Scientist: How does an antibody grip a surface that mixes exposed hydrophobic side chains with both kinds of charge? That is the problem at this site on a DUF433 domain-containing protein from the Microgenomates group.

The target is: MTALIQQNPKILGGQPIMKGTRIPVSRVLALIAMNYTAEEIRKELPDIKGFTNQDFVSILSHFGTQIAQ

The starting antibody Fv is: VH: EVQLVESGGGLVQPGGSLRLSCAASGFTVSDSQIHWVRQAPGKGLEWVAYIHPKKGVTSYADSVKGRFTISADTSKNTAYLQMNSLRAEDTAVYYCAREVFGSGMSLLYWGQGTLVTVSS VL: DIQMTQSPSSLSASVGDRVTITCRASQSVDYAVAWYQQKPGKAPKLLIYSADRLQSGVPSRFSGSRSGTDFTLTISSLQPEDFATYYCQQSNFLNPSLTFGQGTKVEIK

Modelled complex:
């Protein structure tokens, strides 16, 4: 699991969430699929402090690796 | 001051058409996500449609798919709901509403509504 | 589609009572649930967003919470101006759409 993603059984039944938040990774992926930029994601999801282009790439790489396994 | 003003409601026969307008001020429609929400007399709220003009995304409730079209005209700062093949069950007050950034698609700003009556 | 089952459909309470309204999601949803107040002849007013965050200008007697698939709106001490109908609303980001509960009418005794 990348440094950006965690699971906490007390939050959303242990679904993958963005570290330090209660935001499911699936919501971030939905915004990415809608062609949101990192700046637009920061505005829409202010609980994710300092979301960068590198974070964007890291999330996609994480799930791309999972699919390829 | 953010405002939304609906217009274009009225009486129409079944099978007819109407176009509703949602004129916006105090914000730019092209940078916003706009919803239509309706309320039949004495009934609850029903989500109808969504537009994200910047991303070119629209979405519709199953009850209106294929009959209603949401659109935006950025030059007029206005969203529209084209309603075709109207049925009696489409009778409602129609609200347009704007999402609040960072709120998880919560609707802070609402117009006053425009009444659509579909009756023989 | 996700269903939001709101309960009760109506209730009567006295000024000063603690009032609790619940919406149950048909499946696990994220925290993107809002609560609205609507008075007759008026547009809905946003009270709570993201399950438990109080909208600016809304009295602090209103609060929201989540437990599992149950979302709750609480009015800690009911006031005469709180006579209204209340709706929950869930957001689906993957198929952009909203779903409203059927509403709860709160009547003041």
């Amino acid at each position: 699991m990348t440094a950006l993603i965690q699971q906490n059984p007390k939050i959303l039944g242990g679904q993958p969430i963005m570290k330090g938040t209660r935001i499911p990774v699936s919501r971030v992926l939905a915004l990415i699929a809608m062609n949101y930029t990192a700046e637009e994601i920061r505005k829409e999801l202010p609980d994710i402090k300092g979301f960068t282009n590198q974070d964007f790439v890291s999330i996609l790489s994480h799930f791309g690796t999972q699919i390829a396994q | 001051e953010v405002q939304l003003v609906e217009s274009g409601g009225g009486l129409v026969q079944p099978g007819g058409s109407l176009r509703l307008s949602c004129a916006a001020s105090g914000f730019t429609v092209s940078d916003s996500q706009i919803h239509w929400v309706r309320q039949a007399p004495g009934k609850g709220l029903e989500w109808v449609a969504y537009i994200h003009p910047k991303k070119g995304v629209t979405s519709y409730a199953d009850s209106v798919k294929g009959r209603f079209t949401i659109s935006a005209d950025t030059s007029k700062n206005t969203a529209y709901l084209q309603m075709n093949s109207l049925r009696a069950e489409d009778t409602a007050v129609y609200y347009c509403a704007r999402e609040v950034f960072g709120s998880g698609m919560s609707l802070l700003y609402w117009g006053q509504g425009t009444l659509v009556t579909v009756s023989s | 589609d996700i269903q939001m089952t709101q309960s009760p459909s109506s209730l009567s309470a006295s000024v000063g009572d603690r009032v609790t309204i619940t919406c149950r999601a048909s499946q696990s949803v994220d925290y993107a649930v809002a609560w609205y107040q609507q008075k007759p002849g008026k547009a809905p007013k946003l009270l709570i967003y993201s399950a438990d965050r109080l909208q600016s200008g809304v009295p602090s007697r209103f609060s929201g919470s989540r437990s599992g698939t149950d979302f709750t709106l609480t009015i800690s001490s009911l006031q005469p101006e709180d006579f209204a109908t209340y709706y929950c609303q869930q957001s689906n980001f993957l198929n952009p759409s909203l779903t409203f509960g059927q509403g709860t009418k709160v009547e003041i005794k």

Colleague: It has to cover the greasy patches without burying unpaired charges. Every structure and outcome here is computed, not measured. Numbering runs sequentially along each chain. Antibody residues are marked HC or LC, for heavy or light chain, and unmarked residues are the target's.

Scientist: The first step changes HC lysine 55 to isoleucine and HC glycine 102 to phenylalanine. What happens?

Colleague: The pair ranks far lower, with no reliable binding pose. HC Lys55 lies against Met34, Asn35 and Tyr36, hydrogen-bonds to the Asn35 backbone and forms a salt bridge with Glu40. Isoleucine cannot make those polar bonds, though the added bulk near Glu44 may also matter.

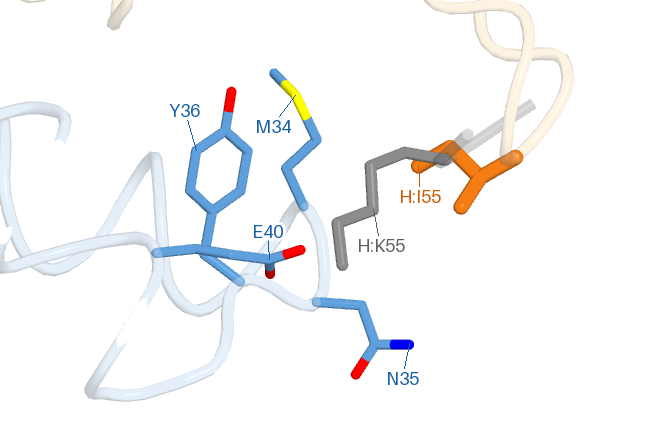
HC lysine 55 to isoleucine, overlaid on the earlier pose near Asn35 and Glu40, with the old side chain gray, the new orange and target residues blue. In every panel, a dashed line is a polar contact in that particular model; a bond that most other predictions lack is treated as absent in the text.

Scientist: What about HC phenylalanine 101 to tyrosine, LC tyrosine 31 to glutamate and LC asparagine 95 to arginine?

Colleague: Predicted binding is stronger, and this becomes the working design. HC Tyr101 rests on Lys43 and Glu44, which phenylalanine only grazes. LC Glu31 keeps the Leu12 contact and pairs with Arg22, as LC Asp52 loses its bridge to that arginine. LC Arg95 finds no steady partner. Either new contact could explain the gain.

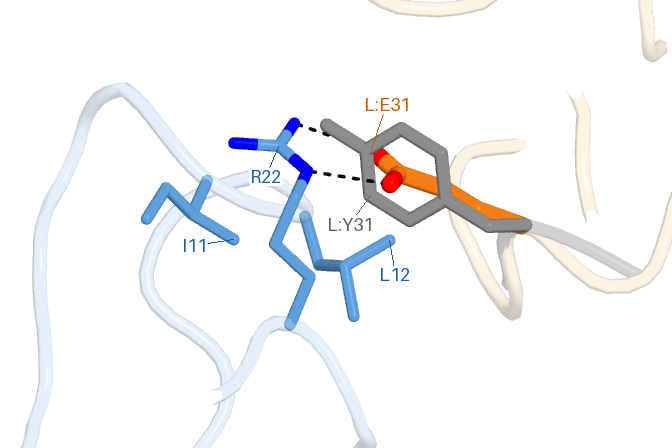
LC tyrosine 31 to glutamate, with Ile11, Leu12 and Arg22.

Scientist: From there, HC valine 100 to methionine and HC glycine 102 to serine?

Colleague: They are expected to hurt badly, leaving no dependable pose. HC Val100 has no steady target contact, but the HC Gly102 backbone hydrogen-bonds to Glu44. Serine might disturb that close approach, although its effect is not isolated.

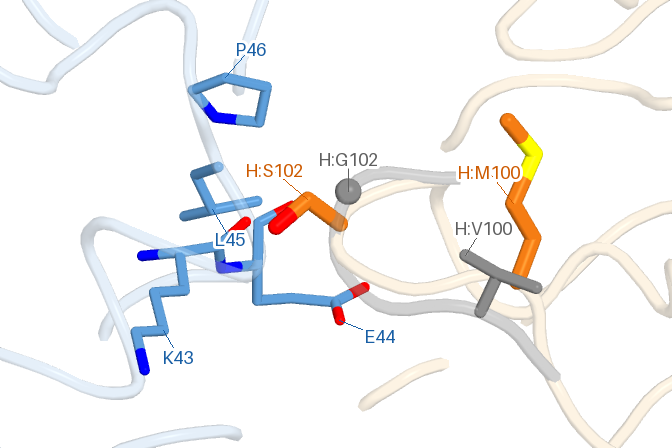
HC glycine 102 to serine and valine 100 to methionine, overlaid on the earlier pose near Lys43 and Glu44.

Scientist: Suppose we change LC glutamate 31 to tyrosine, LC alanine 32 to valine and LC arginine 53 to lysine.

Colleague: That ranks lower. Tyrosine touches Leu12 and Arg22, but offers Arg22 a hydrogen bond in place of a salt bridge. LC Lys53 loses the arginine's bridge to Asp47, and LC Val32, like alanine, only skims Arg27. The lost charge pairs are a plausible cause.

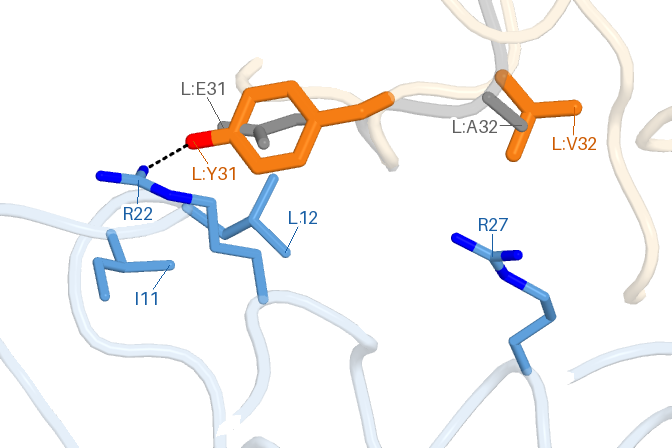
LC glutamate 31 to tyrosine and alanine 32 to valine, with Leu12, Arg22 and Arg27.

Scientist: And HC glycine 102 to serine, HC serine 103 to aspartate and LC aspartate 30 to asparagine?

Colleague: Predicted binding is much weaker, and the pose is uncertain. LC Asp30 sits on Pro24 and pairs with Arg27, a salt bridge that neutral asparagine cannot make. The HC mutations alter the loop beside Glu44, adding a negative charge that could repel it.

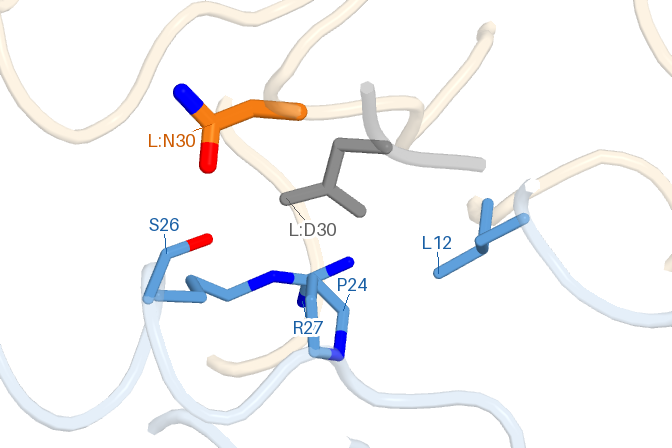
LC aspartate 30 to asparagine, overlaid on the earlier pose near Pro24 and Arg27.

Scientist: How about HC tyrosine 101 to glutamate with HC glycine 102 to proline?

Colleague: These are predicted to be strongly deleterious, with no convincing pose. Glutamate replaces the ring covering Lys43 and Glu44 with an acid. Proline restricts the backbone and lacks an amide hydrogen, so it could disrupt the bonding to Glu44.

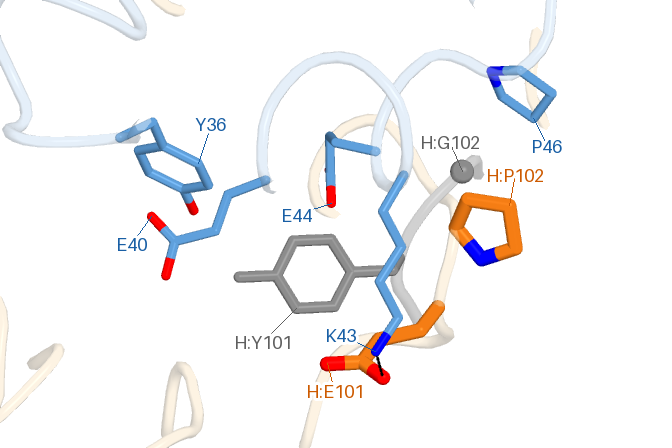
HC tyrosine 101 to glutamate and glycine 102 to proline, with Lys43 and Glu44.

Scientist: What do HC valine 57 to isoleucine and LC aspartate 30 to glutamate do?

Colleague: They rank far lower. HC Ile57 still touches Met34, but LC Glu30 loses the Arg27 bridge and the snug fit on Pro24. LC Phe93 also slips off Leu31. Since the charge is unchanged, I infer that the acid's length matters, though isoleucine may contribute.

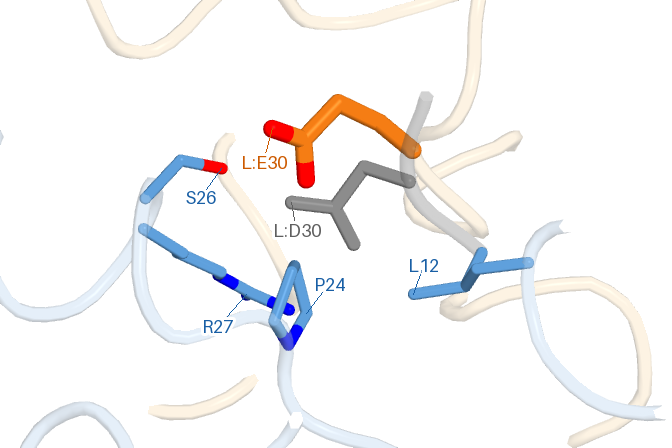
LC aspartate 30 to glutamate, with Pro24, Ser26 and Arg27.

Scientist: Take HC valine 100 to arginine and HC glycine 102 to tyrosine.

Colleague: Together they are predicted to be neutral, and the working design stays. HC Arg100 has no steady contact. HC Tyr102 lies against Glu40, Lys43 and Glu44, while backbone bonding to Glu44 shifts to HC Gly104. HC Tyr101 loses Lys43, and HC His52 loses Tyr36. Gains and losses seem to cancel, so glycine is not indispensable.

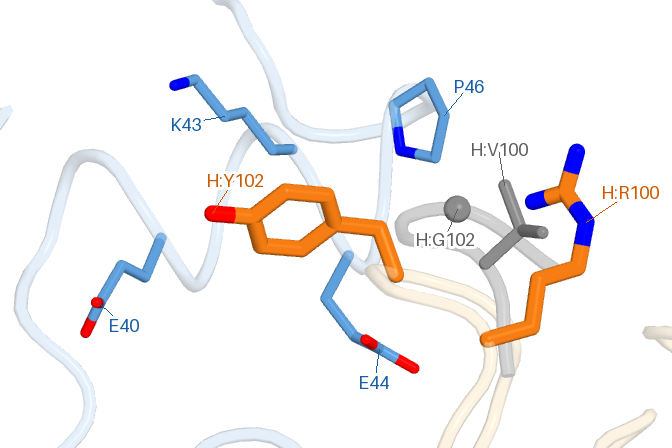
HC glycine 102 to tyrosine and valine 100 to arginine, with Glu40, Lys43 and Glu44.

Scientist: Next, HC tyrosine 50 to tryptophan and LC phenylalanine 93 to leucine?

Colleague: Expect them to hurt severely, as no trustworthy pose emerges. LC Phe93 covers Arg27 and Leu31, and leucine lacks its broad, flat face. HC Tyr50 only brushes Met34 and Tyr36, but a larger ring might crowd them.

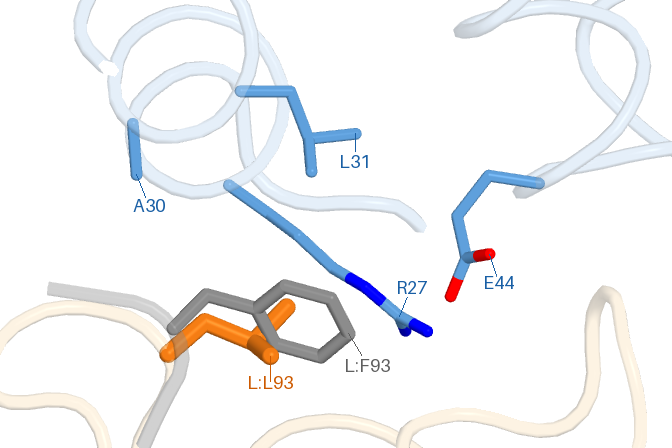
LC phenylalanine 93 to leucine, with Arg27, Ala30 and Leu31.

Scientist: What of LC valine 29 to isoleucine and LC proline 96 to methionine?

Colleague: The pair ranks higher and joins the working design. LC Ile29, like valine, hardly reaches Leu12, Gln15 and Pro24. LC Met96 keeps proline's contact with Met34, and HC Tyr50 and HC His52 now close in on Met34 too. Better enclosure of that hydrophobic side chain may explain the gain.

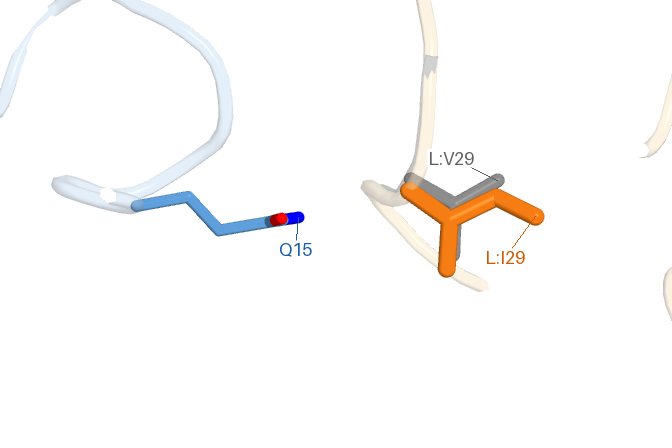
LC valine 29 to isoleucine, with Gln15.

Scientist: Then HC glycine 104 to leucine with LC phenylalanine 93 to leucine?

Colleague: Predicted binding is far weaker, without a settled pose. The ring over Arg27 and Leu31 is gone again, and leucine adds bulk where HC Gly104 passes near Glu44. Either could be responsible.

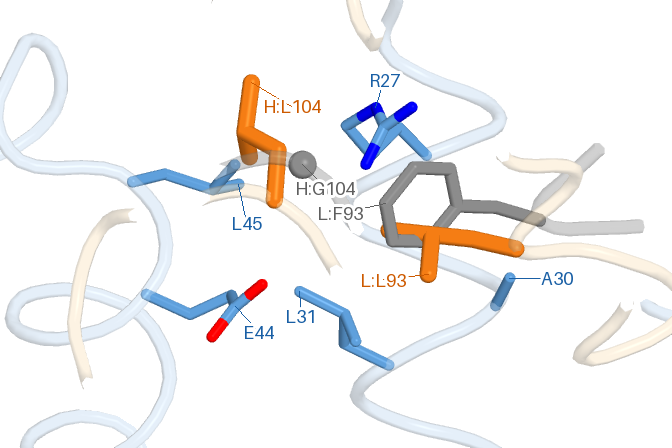
LC phenylalanine 93 to leucine and HC glycine 104 to leucine, with Arg27, Leu31 and Glu44.

Scientist: Consider HC glycine 102 to serine, LC isoleucine 29 to valine and LC leucine 94 to methionine.

Colleague: This ranks much lower and gives no reliable pose. The two LC positions touch the target only lightly, near Gln15 and Ser26, while HC Gly102 bonds to Glu44. Serine there has now appeared in three poorly ranked variants, making it the leading suspect.

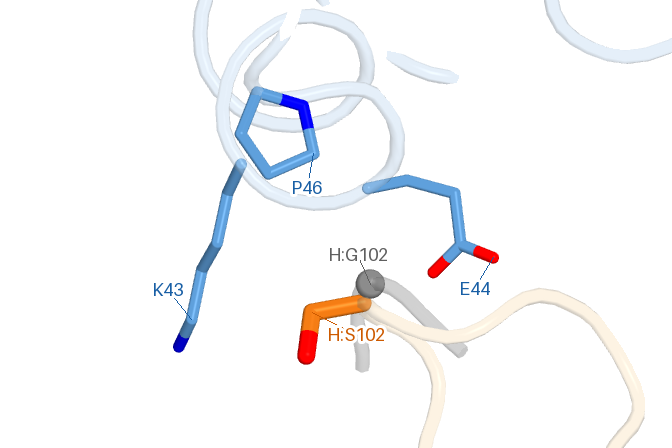
HC glycine 102 to serine, overlaid on the earlier pose near Lys43, Glu44 and Pro46.

Scientist: What follows from HC aspartate 31 to glutamate, HC lysine 55 to arginine and LC glutamate 31 to tyrosine?

Colleague: They are expected to hurt. HC Glu31 stays clear of the target. HC Arg55 keeps the Glu40 bridge and Asn35 bond but shifts from Tyr36 toward Met34, which HC Tyr50 releases. LC Tyr31 bonds to the Leu12 backbone and gives up the Arg22 bridge, which LC Asp52 takes over. Both returns to tyrosine rank lower, hinting that glutamate suits this position.

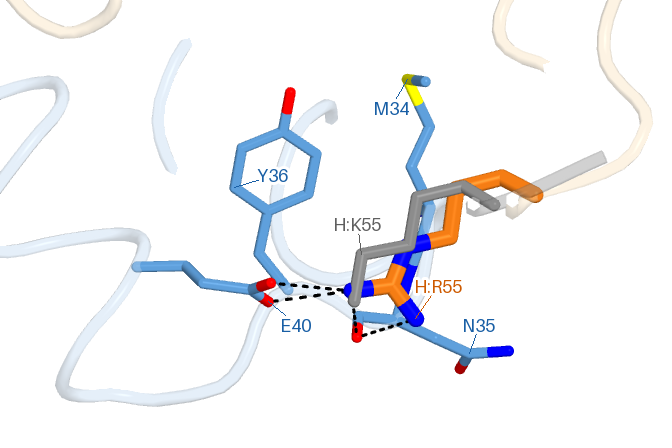
HC lysine 55 to arginine, with Met34, Asn35, Tyr36 and Glu40.

Scientist: And HC tyrosine 101 to proline, LC aspartate 30 to leucine and LC arginine 53 to glycine?

Colleague: The prediction is strongly deleterious, with the pose in doubt. These mutations remove the ring on Lys43 and Glu44 and the charges that pair with Arg27 and Asp47. The cost cannot be divided among them.

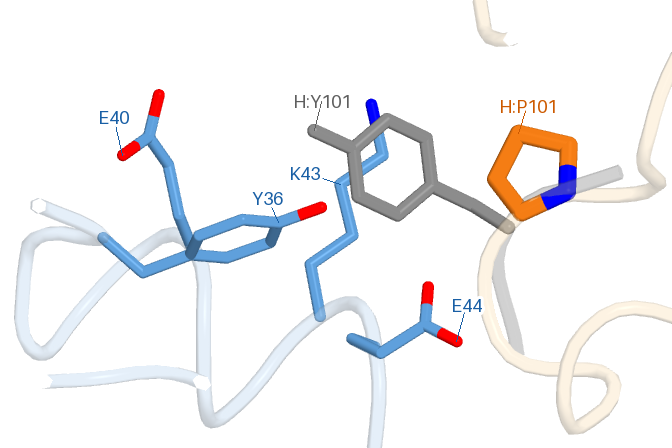
HC tyrosine 101 to proline, overlaid on the earlier pose near Lys43 and Glu44.

Scientist: How do HC histidine 52 to asparagine and HC glutamate 99 to threonine fare?

Colleague: They are predicted to be beneficial, and both enter the working design. Asparagine gives up histidine's packing on Met34 and Tyr36, and HC Gln33 takes over the hydrogen bond to Tyr36. HC Lys54 gains a bridge to Glu40, and LC Glu31 settles against Arg22. HC position 99 has no steady contact either way, but its glutamate lies near Glu44 in the starting design, so removing the charge may ease repulsion.

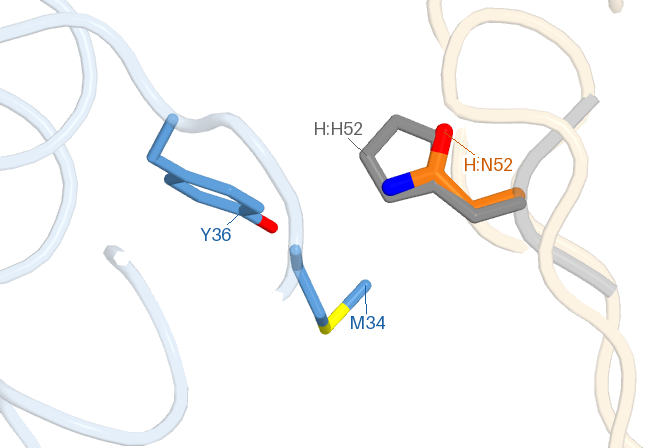
HC histidine 52 to asparagine, with Met34 and Tyr36.

Scientist: What about HC glycine 102 to leucine and LC phenylalanine 93 to arginine?

Colleague: They rank far lower, and no credible pose remains. Arginine would put a positive charge against Arg27 and hydrophobic Leu31. Leucine may upset the backbone bond to Glu44, though the tolerated tyrosine argues against size alone as the cause.

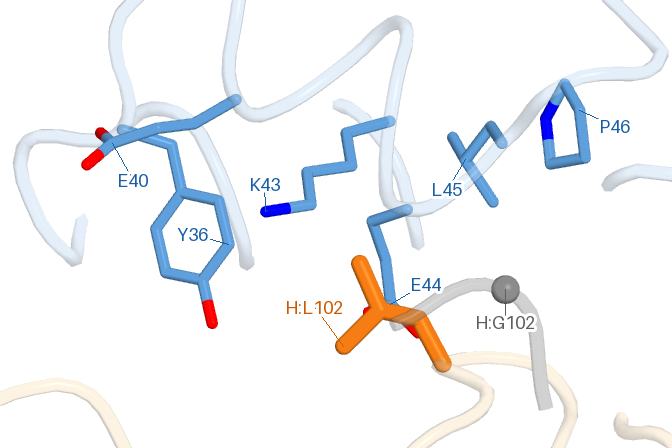
HC glycine 102 to leucine, overlaid on the earlier pose near Lys43 and Glu44.

Scientist: Suppose HC tyrosine 101 to arginine, LC aspartate 30 to leucine and LC glutamate 31 to tryptophan.

Colleague: Predicted binding is much weaker, again with no dependable pose. Both acids facing Arg27 and Arg22 disappear. Arginine could in principle pair with Glu44, but it would also sit near Lys43 and lacks tyrosine's ring.

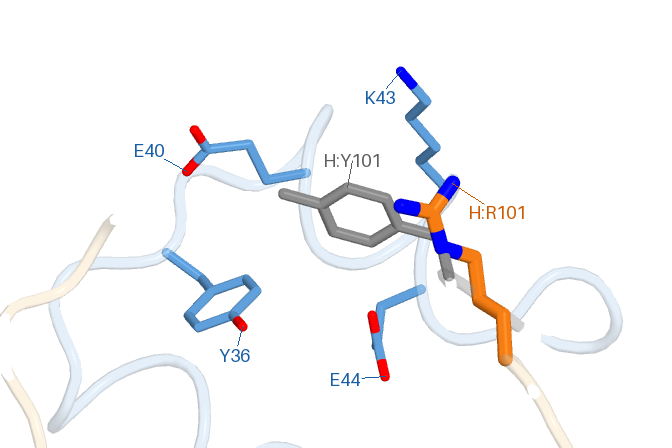
HC tyrosine 101 to arginine, with Glu40, Lys43 and Glu44.

Scientist: And HC valine 100 to threonine, HC glycine 104 to serine and LC phenylalanine 93 to lysine?

Colleague: That set is expected to hurt greatly, and its pose is unresolved. Both HC positions only graze Glu44, with HC Gly104 also near Arg27. Lysine would replace the ring on Arg27 and Leu31 with a positive charge, a plausible but unisolated cause.

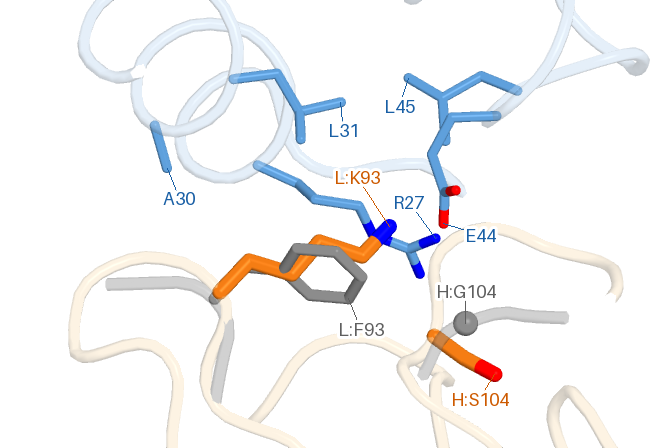
LC phenylalanine 93 to lysine and HC glycine 104 to serine, overlaid on the earlier pose near Arg27, Leu31 and Glu44.

Scientist: Which design comes out best overall?

Colleague: The one carrying HC Asn52, Thr99 and Tyr101 with LC Ile29, Glu31, Arg95 and Met96. It ranks far higher than the start, and its interface is confidently predicted.

Its sequence is: VH: EVQLVESGGGLVQPGGSLRLSCAASGFTVSDSQIHWVRQAPGKGLEWVAYINPKKGVTSYADSVKGRFTISADTSKNTAYLQMNSLRAEDTAVYYCARTVYGSGMSLLYWGQGTLVTVSS VL: DIQMTQSPSSLSASVGDRVTITCRASQSIDEAVAWYQQKPGKAPKLLIYSADRLQSGVPSRFSGSRSGTDFTLTISSLQPEDFATYYCQQSNFLRMSLTFGQGTKVEIK

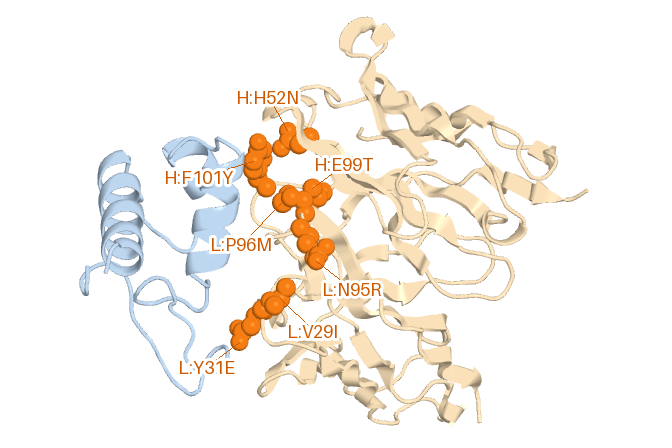
The whole final complex, with the target pale blue, the binder pale orange and side chains that differ from the start as orange spheres.

Scientist: So what does this target want from a binder?

Colleague: The predictions favor matched charges around well-covered hydrophobic patches. A short acid at LC 30 pairs with Arg27, glutamate at LC 31 with Arg22, and arginine at LC 53 with Asp47. Lysines at HC 54 and 55 meet Glu40. Aromatic rings suit LC 93, over Arg27 and Leu31, and HC 101, over Lys43 and Glu44. Met34 takes nonpolar neighbors at HC 57 and LC 96, while HC Gln33 hydrogen-bonds to Tyr36. Glycine at HC 102 offers its backbone to Glu44, and tyrosine is the only tolerated alternative seen.

Because the mutations come in groups, each single preference is an inference. Still, the predictions argue against lengthening or neutralizing LC Asp30, replacing either ring with a charged or aliphatic side chain, and putting serine at HC 102.